An arginine on a loop, with a lysine and two aspartates close by in sequence, marks this site on a BRCT domain-containing protein from Azospirillum ramasamyi. The site also takes in short strands and small, mostly nonpolar helix residues. The binder is an antibody Fv. All structures and binding effects here are computed, and none is measured.

The target, possibly one domain of the full protein: MPCPYQPFLAGFVTHSYAFAVTGELTGLSREAVMARILALGGSWHHSVRKDTDYLVVGHAPGATKLDTAAARRAKYGKPDTIDEAQFFAMVAASVGGTTR

The starting binder: VH: EVQLQESGPSLVKPSQTLSLTCSVTGDSVSEDAWSWIRKFPGNKLEYMGYITALGQTYYHPSLKSRISITRDTSKNQHYLQLSSVTTEDTATYYCANKVTGYWGEGTLVTVSA VL: DIVLTQSPATLSVTPGDSVSLSCRASQSDEYDIHWYQQKSHESPRLLIKYASILNSGIPSRFSGSGSGTDFTLSINSVETEDFGMYFCQQEKRHRSTFGGGTKLEIK

This is the structural model for those sequences.
Amino acid sequence: MPCPYQPFLAGFVTHSYAFAVTGELTGLSREAVMARILALGGSWHHSVRKDTDYLVVGHAPGATKLDTAAARRAKYGKPDTIDEAQFFAMVAASVGGTTR
Amino acid sequence: EVQLQESGPSLVKPSQTLSLTCSVTGDSVSEDAWSWIRKFPGNKLEYMGYITALGQTYYHPSLKSRISITRDTSKNQHYLQLSSVTTEDTATYYCANKVTGYWGEGTLVTVSA
Amino acid sequence: DIVLTQSPATLSVTPGDSVSLSCRASQSDEYDIHWYQQKSHESPRLLIKYASILNSGIPSRFSGSGSGTDFTLSINSVETEDFGMYFCQQEKRHRSTFGGGTKLEIK
Repeated sequence: MPCPYQPFLAGFVTHSYAFAVTGELTGLSREAVMARILALGGSWHHSVRKDTDYLVVGHAPGATKLDTAAARRAKYGKPDTIDEAQFFAMVAASVGGTTR
Repeated sequence: EVQLQESGPSLVKPSQTLSLTCSVTGDSVSEDAWSWIRKFPGNKLEYMGYITALGQTYYHPSLKSRISITRDTSKNQHYLQLSSVTTEDTATYYCANKVTGYWGEGTLVTVSA
Repeated sequence: DIVLTQSPATLSVTPGDSVSLSCRASQSDEYDIHWYQQKSHESPRLLIKYASILNSGIPSRFSGSGSGTDFTLSINSVETEDFGMYFCQQEKRHRSTFGGGTKLEIK
């Protein structure tokens, strides 16, 4: 599965970004992913839209979302596709930066 | 079982600060995002703003100069303060979990001289 | 911000009727639509999320549809417990607005 590494983003702030998900994540339901994104102030997109920033790709991803993401990226420069490890790293970086 | 309960004064005088508490049981204030919404006479709803699990706040633009949403995770509570109130702030105030869409029972606040 | 116009303002029906409630957005922007019910003396209850997804615990007689600017909440065979107010809500990023509501009342 050729998923290029996304560069580490020190101080990444999830509340600035919109996410969609395709495929199944290891040990985590889509509802749990959605809940985490929303709790951090990020946006959840049920489908890939023109303002979707990231598509999180689990295993057995849907072809429709992958095709849509590729087409929108060619046209608008986003979304970037990221894997589970990259997504969880982004969440961890956002949490580690601020508490209140 | 999750419960959200609004509390505070039911009567506030013009120019004072309206202060409300949302007490949460069966859920963790530190883990989710929490909203305040108010319902005016005539059934008009206004989304006032919310606070994230990281403590970041987002407010309705018309309220931005007067509103503050804060939390105390050790008490499992979050709070609304609305300064310089007028009679137009008379409404039923609800707290809600932004993630699940679950709302508290609401509390009527009347602003009257 | 997007204005949501709900129609009709009041809908009078007999239990057993099937009904459709309308929510029309002022712009065809990319946003999420949710539907809430508020019965007398109760807090609002989330029925439908993301235009068409039935929330957990909500009876299957409720359904949502629509896209673009036109969204519909349908109730198949209204029951006596369904009377009350219905609101649509839009969300985009950190902003949210509600429609003016439709009152569903017994004929």

H: and L: mark the binder's heavy and light chains, numbered sequentially along each chain rather than by an antibody scheme. Residues without a prefix belong to the target. Each round is made from, and compared with, the best design so far, called the reference.

What does L:p.Glu30Gln do in CDR-L1? The design comes out far behind in the prediction. The glutamate lies against Arg49, hydrogen-bonds to it and to the backbone of Lys50, and sits near the like-charged Asp51. With glutamine, no reliable binding pose emerges. Losing a charge beside basic residues may contribute, though that does not establish that an acid is required.

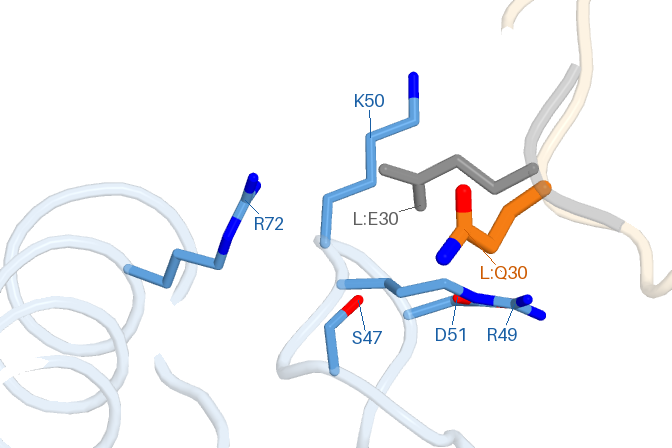
L:p.Glu30Gln laid onto the earlier pose near Arg49, Lys50 and Asp51, with the old side chain gray, the new one orange and target residues blue. The close-ups each come from a single predicted structure, whose polar contacts are dashed; the text goes by what most predictions agree on, which may be fewer bonds.

How does H:p.Val99Phe fare in CDR-H3? The modelled interface deteriorates sharply. Valine nestles against Ala35, Leu38 and Ala39 on a target helix, whereas the phenylalanine variant cannot be placed with confidence. The ring is probably too bulky for so close a fit.

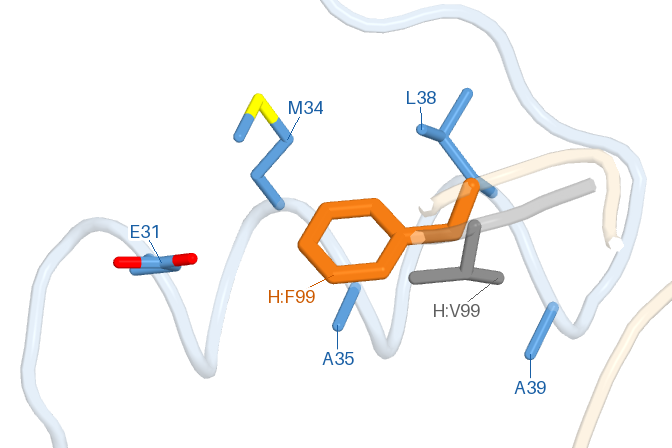
H:p.Val99Phe with Ala35, Leu38 and Ala39.

What follows from L:p.Tyr50Gly in CDR-L2? It comes out behind in the prediction. Tyrosine rests on Met34 and Trp44, while glycine keeps no lasting contact, and L:Glu30 also loses its bond to the Lys50 backbone. Those large nonpolar side chains seem to favor a ring that covers them.

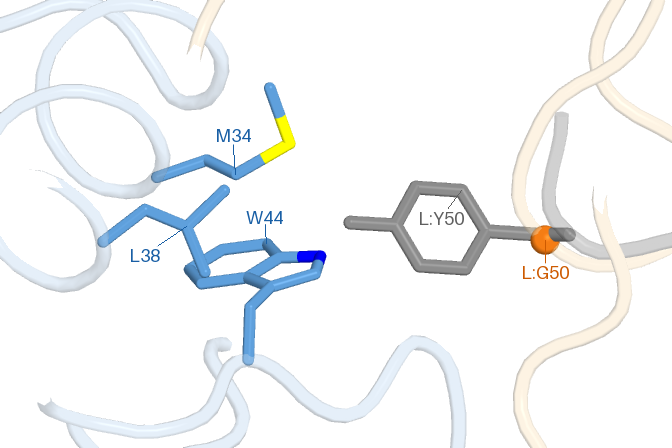
L:p.Tyr50Gly with Met34, Leu38 and Trp44.

Does L:p.Tyr31Pro in CDR-L1 make a difference? The prediction is essentially unchanged, and the reference stays. Either residue only grazes Arg49, which suggests a peripheral position. The bond from L:Glu30 to the Lys50 backbone disappears here too, at no evident cost.

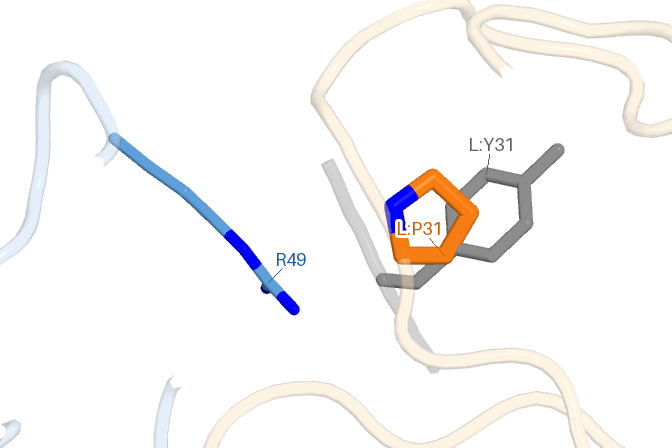
L:p.Tyr31Pro beside Arg49.

What about proline one position earlier, L:p.Glu30Pro? This variant falls far behind in the prediction. The glutamate's contacts with Arg49 and Lys50 give way to an uncertain pose. Proline lacks a backbone NH and restricts the loop's shape, and either could matter this close to the target.

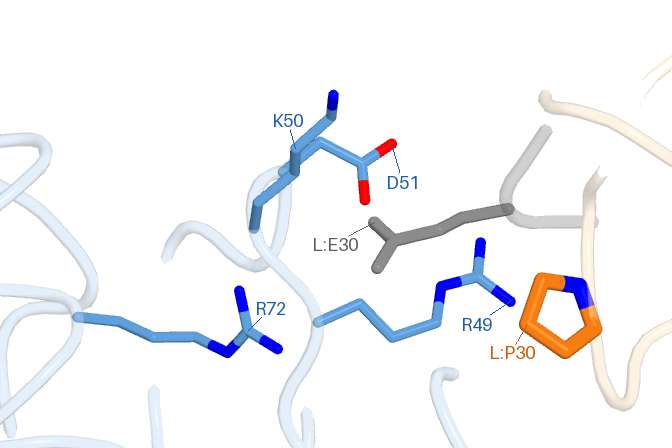
L:p.Glu30Pro laid onto the earlier pose near Arg49, Lys50 and Asp51.

What is the effect of H:p.Tyr58Phe in CDR-H2? The modelled interface improves, and this becomes the reference. Both rings lie against His15, so the hydroxyl appears dispensable. L:His94 now also leans on His15, while H:Thr52 loses touch with Gly41. A snugger fit around the histidine may explain the gain.

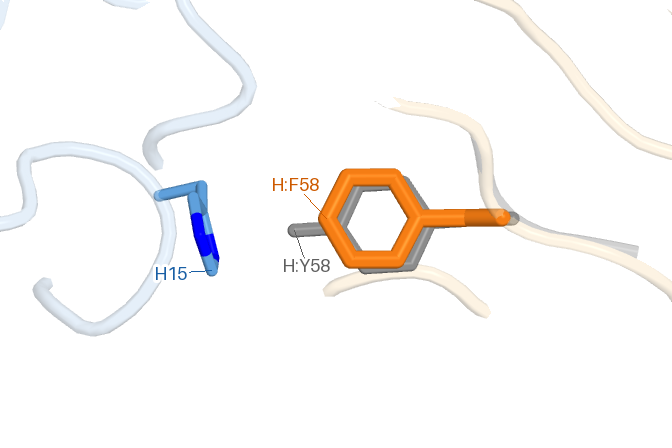
H:p.Tyr58Phe beside His15.

How does CDR-H2 take H:p.Thr52Met + H:p.Ala53Asp + H:p.Phe58Leu? The modelled interface deteriorates badly, leaving no dependable pose. In the reference, threonine touches Leu40, alanine sits on Ala39 with a backbone-to-backbone hydrogen bond, and phenylalanine covers His15. Crowding, a charge on a nonpolar patch and a missing ring are all plausible causes, and this round cannot separate them.

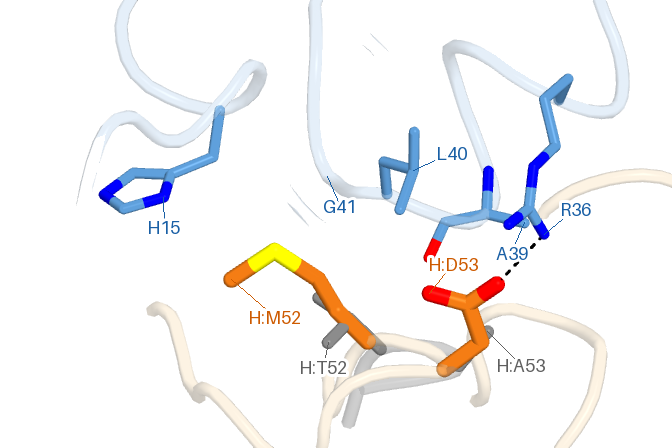
H:p.Thr52Met + H:p.Ala53Asp with Ala39, Leu40 and Gly41.

Where does H:p.Thr52Gln + L:p.Ile53Thr + L:p.Arg93Trp land? It comes out far behind in the prediction, with its placement unresolved. The old residues meet Leu40, His46 and an acidic patch, respectively. There L:Arg93, in CDR-L3, forms salt bridges with Asp51 and Asp53 and bonds to the Asp51 backbone. Tryptophan cannot supply that charge, but the other changes may share the blame.

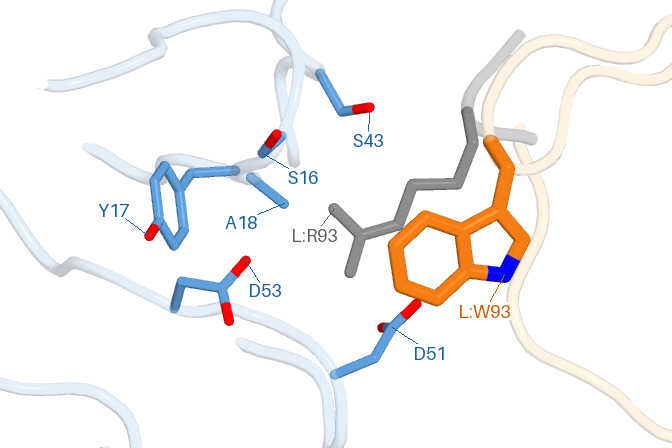
L:p.Arg93Trp laid onto the earlier pose near Ser43, Asp51 and Asp53.

What comes of H:p.Asp32Phe + L:p.Glu30Gly + L:p.Arg93Tyr? The modelled interface deteriorates severely, and no pose is trustworthy. H:Asp32, in CDR-H1, only brushes Ala39. L:Glu30, however, lies along Arg49 and Lys50 and in this reference pairs with Arg72, while L:Arg93 holds the aspartates. Removing both charged partners may be costly, though no change is isolated.

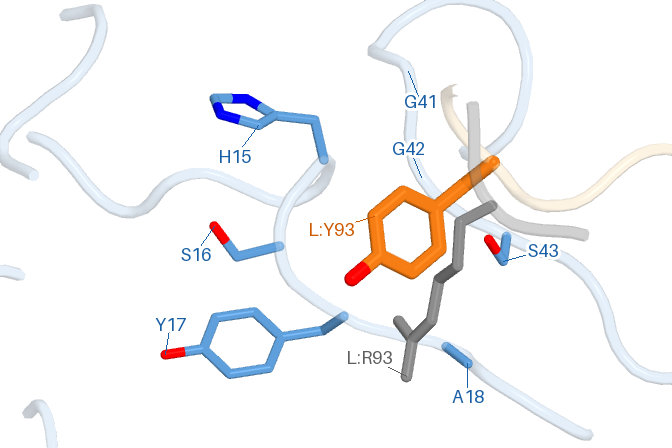
L:p.Arg93Tyr with Ser16, Tyr17, Ala18 and Ser43.

What happens with H:p.Gly55Arg in CDR-H2? The design comes out behind in the prediction. Glycine has no stable target contact, and arginine merely skims Arg100 at the target's C terminus. Charge repulsion or the loss of glycine's backbone freedom could be responsible, but so faint a contact settles little.

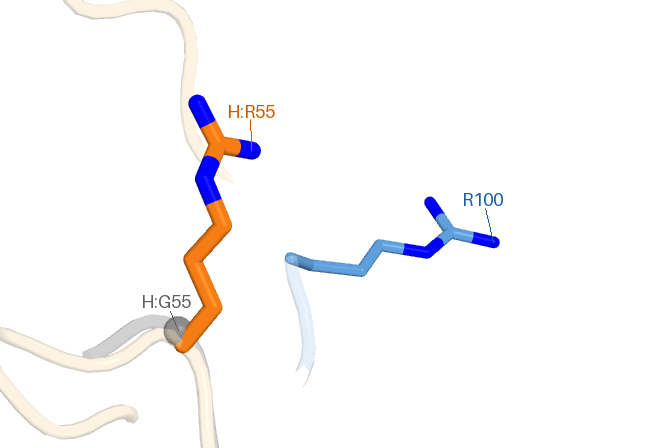
H:p.Gly55Arg near Arg100.

How does L:p.Glu30Phe + L:p.Tyr31Gly + L:p.Tyr50Phe compare? It finishes about level in the prediction and is not carried forward. L:Phe50 keeps the tyrosine's contacts with Met34, Trp44 and His46. L:Phe30 and L:Gly31 only graze Arg49, so the glutamate's bonds are gone, as is the bond from L:Arg93 to the Asp51 backbone. A new salt bridge from L:Lys92 to Asp51 may compensate. L:Glu30 is thus replaceable in this combination, and the contacts do not explain why glutamine alone does so much worse.

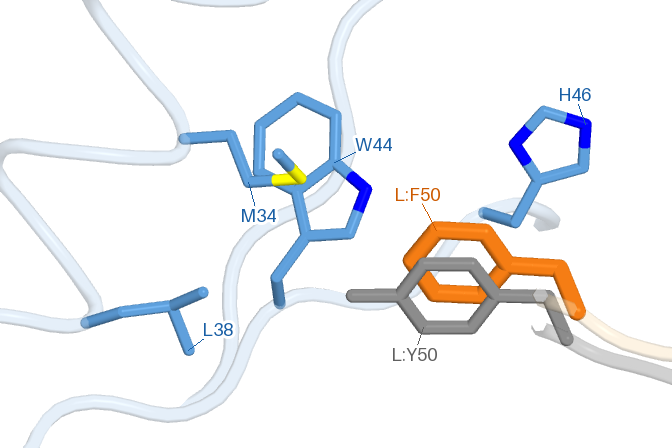
L:p.Tyr50Phe with Met34, Trp44 and His46.

What does H:p.Leu54Tyr do in CDR-H2? The modelled interface deteriorates steeply. Leucine fits against Leu40, Val95 and Thr98, whereas tyrosine yields no credible pose. A long, rigid ring with a polar tip probably suits this largely aliphatic spot poorly.

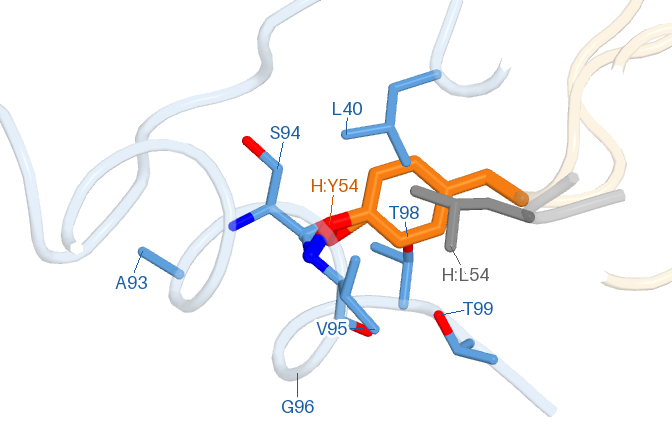
H:p.Leu54Tyr with Leu40, Val95 and Thr98.

And H:p.Thr52Asn, in the same loop? It comes out behind in the prediction. Asparagine keeps threonine's contact with Leu40 and adds a hydrogen bond to its backbone. H:Tyr50 also gains a bond to the Gly41 backbone, and L:Asp29 a salt bridge with Lys50. These gains leave the decline unexplained, and show that extra polar contacts need not raise predicted affinity.

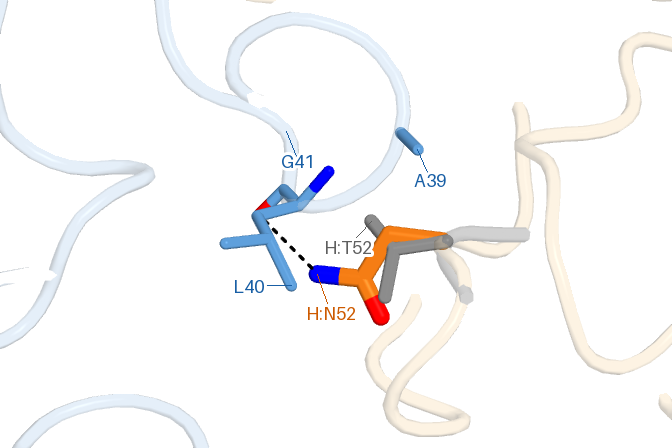
H:p.Thr52Asn with Ala39, Leu40 and Gly41.

What is the result of L:p.Asp32Tyr in CDR-L1? The variant ends up far behind in the prediction. Aspartate forms a salt bridge with Arg49, and with tyrosine the pose becomes uncertain. The arginine likely needs this compact acidic partner, although added bulk may also hurt.

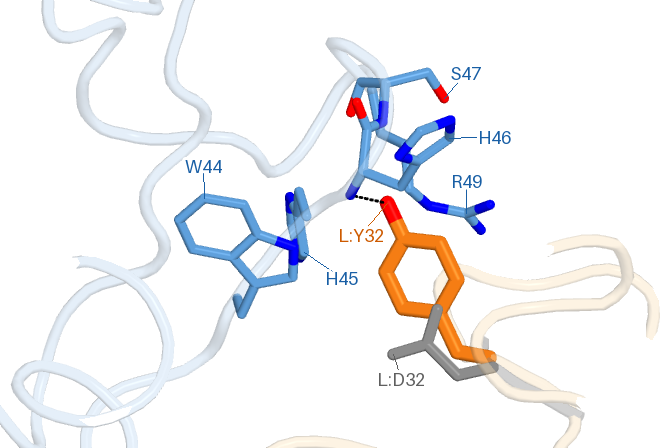
L:p.Asp32Tyr with Trp44, His46 and Arg49.

How does L:p.Lys92Tyr play out in CDR-L3? It comes out ahead in the prediction and becomes the reference. Lysine makes only glancing contact with Asp51, while tyrosine lies against it and hydrogen-bonds to it. A rigid ring may hold its donor in place better than a flexible lysine, despite giving up the opposite charge.

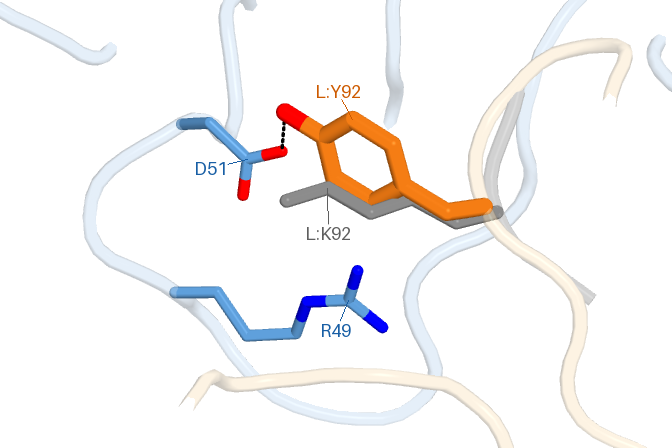
L:p.Lys92Tyr with Arg49 and Asp51.

What does H:p.Asp32Asn + H:p.Gln56Asn + L:p.Ala51Asp bring? The modelled interface improves, and all three changes are carried forward. H:Asn32 brushes Ala39 as the aspartate did, and H:Asn56 rests on His15 where glutamine hydrogen-bonded to it. L:Asp51, like the alanine, has no persistent target contact. L:Glu30 is no longer close to the target's Asp51, which may ease repulsion, but no single change can take the credit.

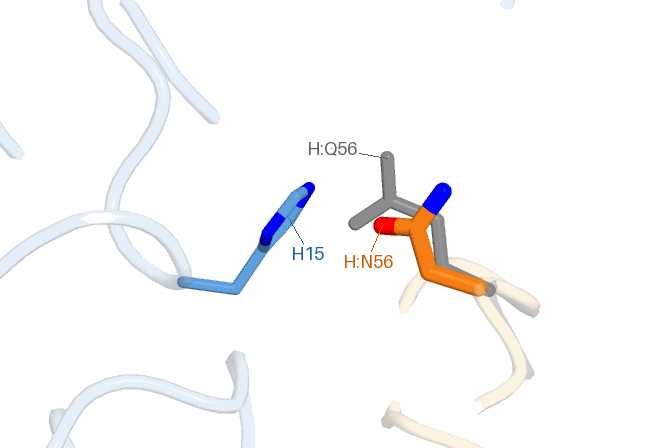
H:p.Gln56Asn beside His15.

What follows from H:p.Ala33Pro in CDR-H1? The modelled interface deteriorates greatly. Alanine sits on Ala39, whereas proline meets Ala35 and Leu38 instead, and H:Val99 loses Ala39 as well. Proline seems to shift the heavy chain's seat on the helix.

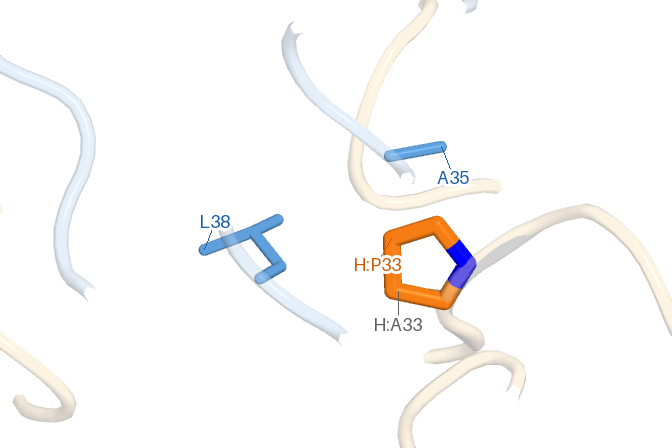
H:p.Ala33Pro with Ala35 and Leu38, the old binder laid onto the new pose.

How does L:p.Arg93Ile fare in CDR-L3? It comes out behind in the prediction. Arginine bridges to Asp51 and Asp53 and bonds to the Asp51 backbone, despite the nearby positive Lys78. Isoleucine only skims Ser43, and a contact gained between H:Leu54 and Thr98 does not make up the difference. The acidic pair appears to favor a long, positive side chain.

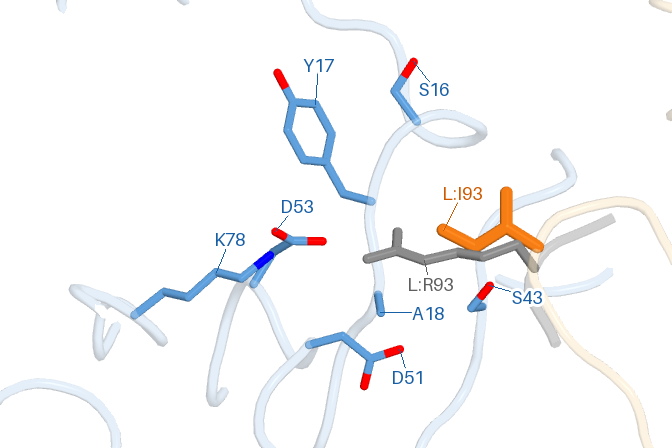
L:p.Arg93Ile with Ser43, Asp51, Asp53 and Lys78.

The best design overall carries H:p.Asp32Asn + H:p.Gln56Asn + H:p.Tyr58Phe + L:p.Ala51Asp + L:p.Lys92Tyr. It comes out far ahead of the start in the prediction, with a confidently modelled interface.

Its sequence: VH: EVQLQESGPSLVKPSQTLSLTCSVTGDSVSENAWSWIRKFPGNKLEYMGYITALGNTFYHPSLKSRISITRDTSKNQHYLQLSSVTTEDTATYYCANKVTGYWGEGTLVTVSA VL: DIVLTQSPATLSVTPGDSVSLSCRASQSDEYDIHWYQQKSHESPRLLIKYDSILNSGIPSRFSGSGSGTDFTLSINSVETEDFGMYFCQQEYRHRSTFGGGTKLEIK

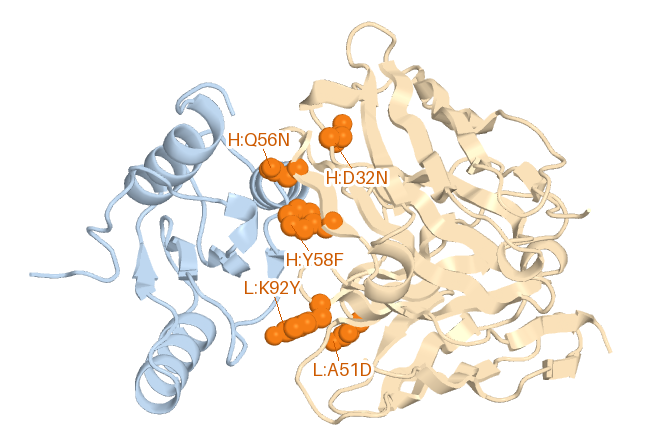
The whole final complex, with the target pale blue, the binder pale orange and the side chains that differ from the start as orange spheres.

What, then, does this target want from a binder? Along the helix from Ala35 to Leu40, the predictions favor small or aliphatic side chains: H:Ala33, H:Val99 and H:Leu54, alongside H:Thr52 and the backbone bond from H:Ala53 to Ala39. They favor aromatic rings at L:50, over Met34 and Trp44, and at H:58, where phenylalanine joins H:Asn56 and L:His94 around His15.

On the charged loop, they favor L:Asp32 for Arg49, L:Arg93 for Asp51 and Asp53, and L:Tyr92 as a hydrogen-bond partner for Asp51. Glutamate is the safest choice at L:30, although one combination does without it, and L:31 is tolerant.

The predictions argue against large rings at H:54, H:99 and L:32, proline at H:33 or L:30, and arginine at H:55. They also disfavor removing the ring at L:50 or the charge at L:93, and trading H:Thr52 for asparagine just to add a hydrogen bond.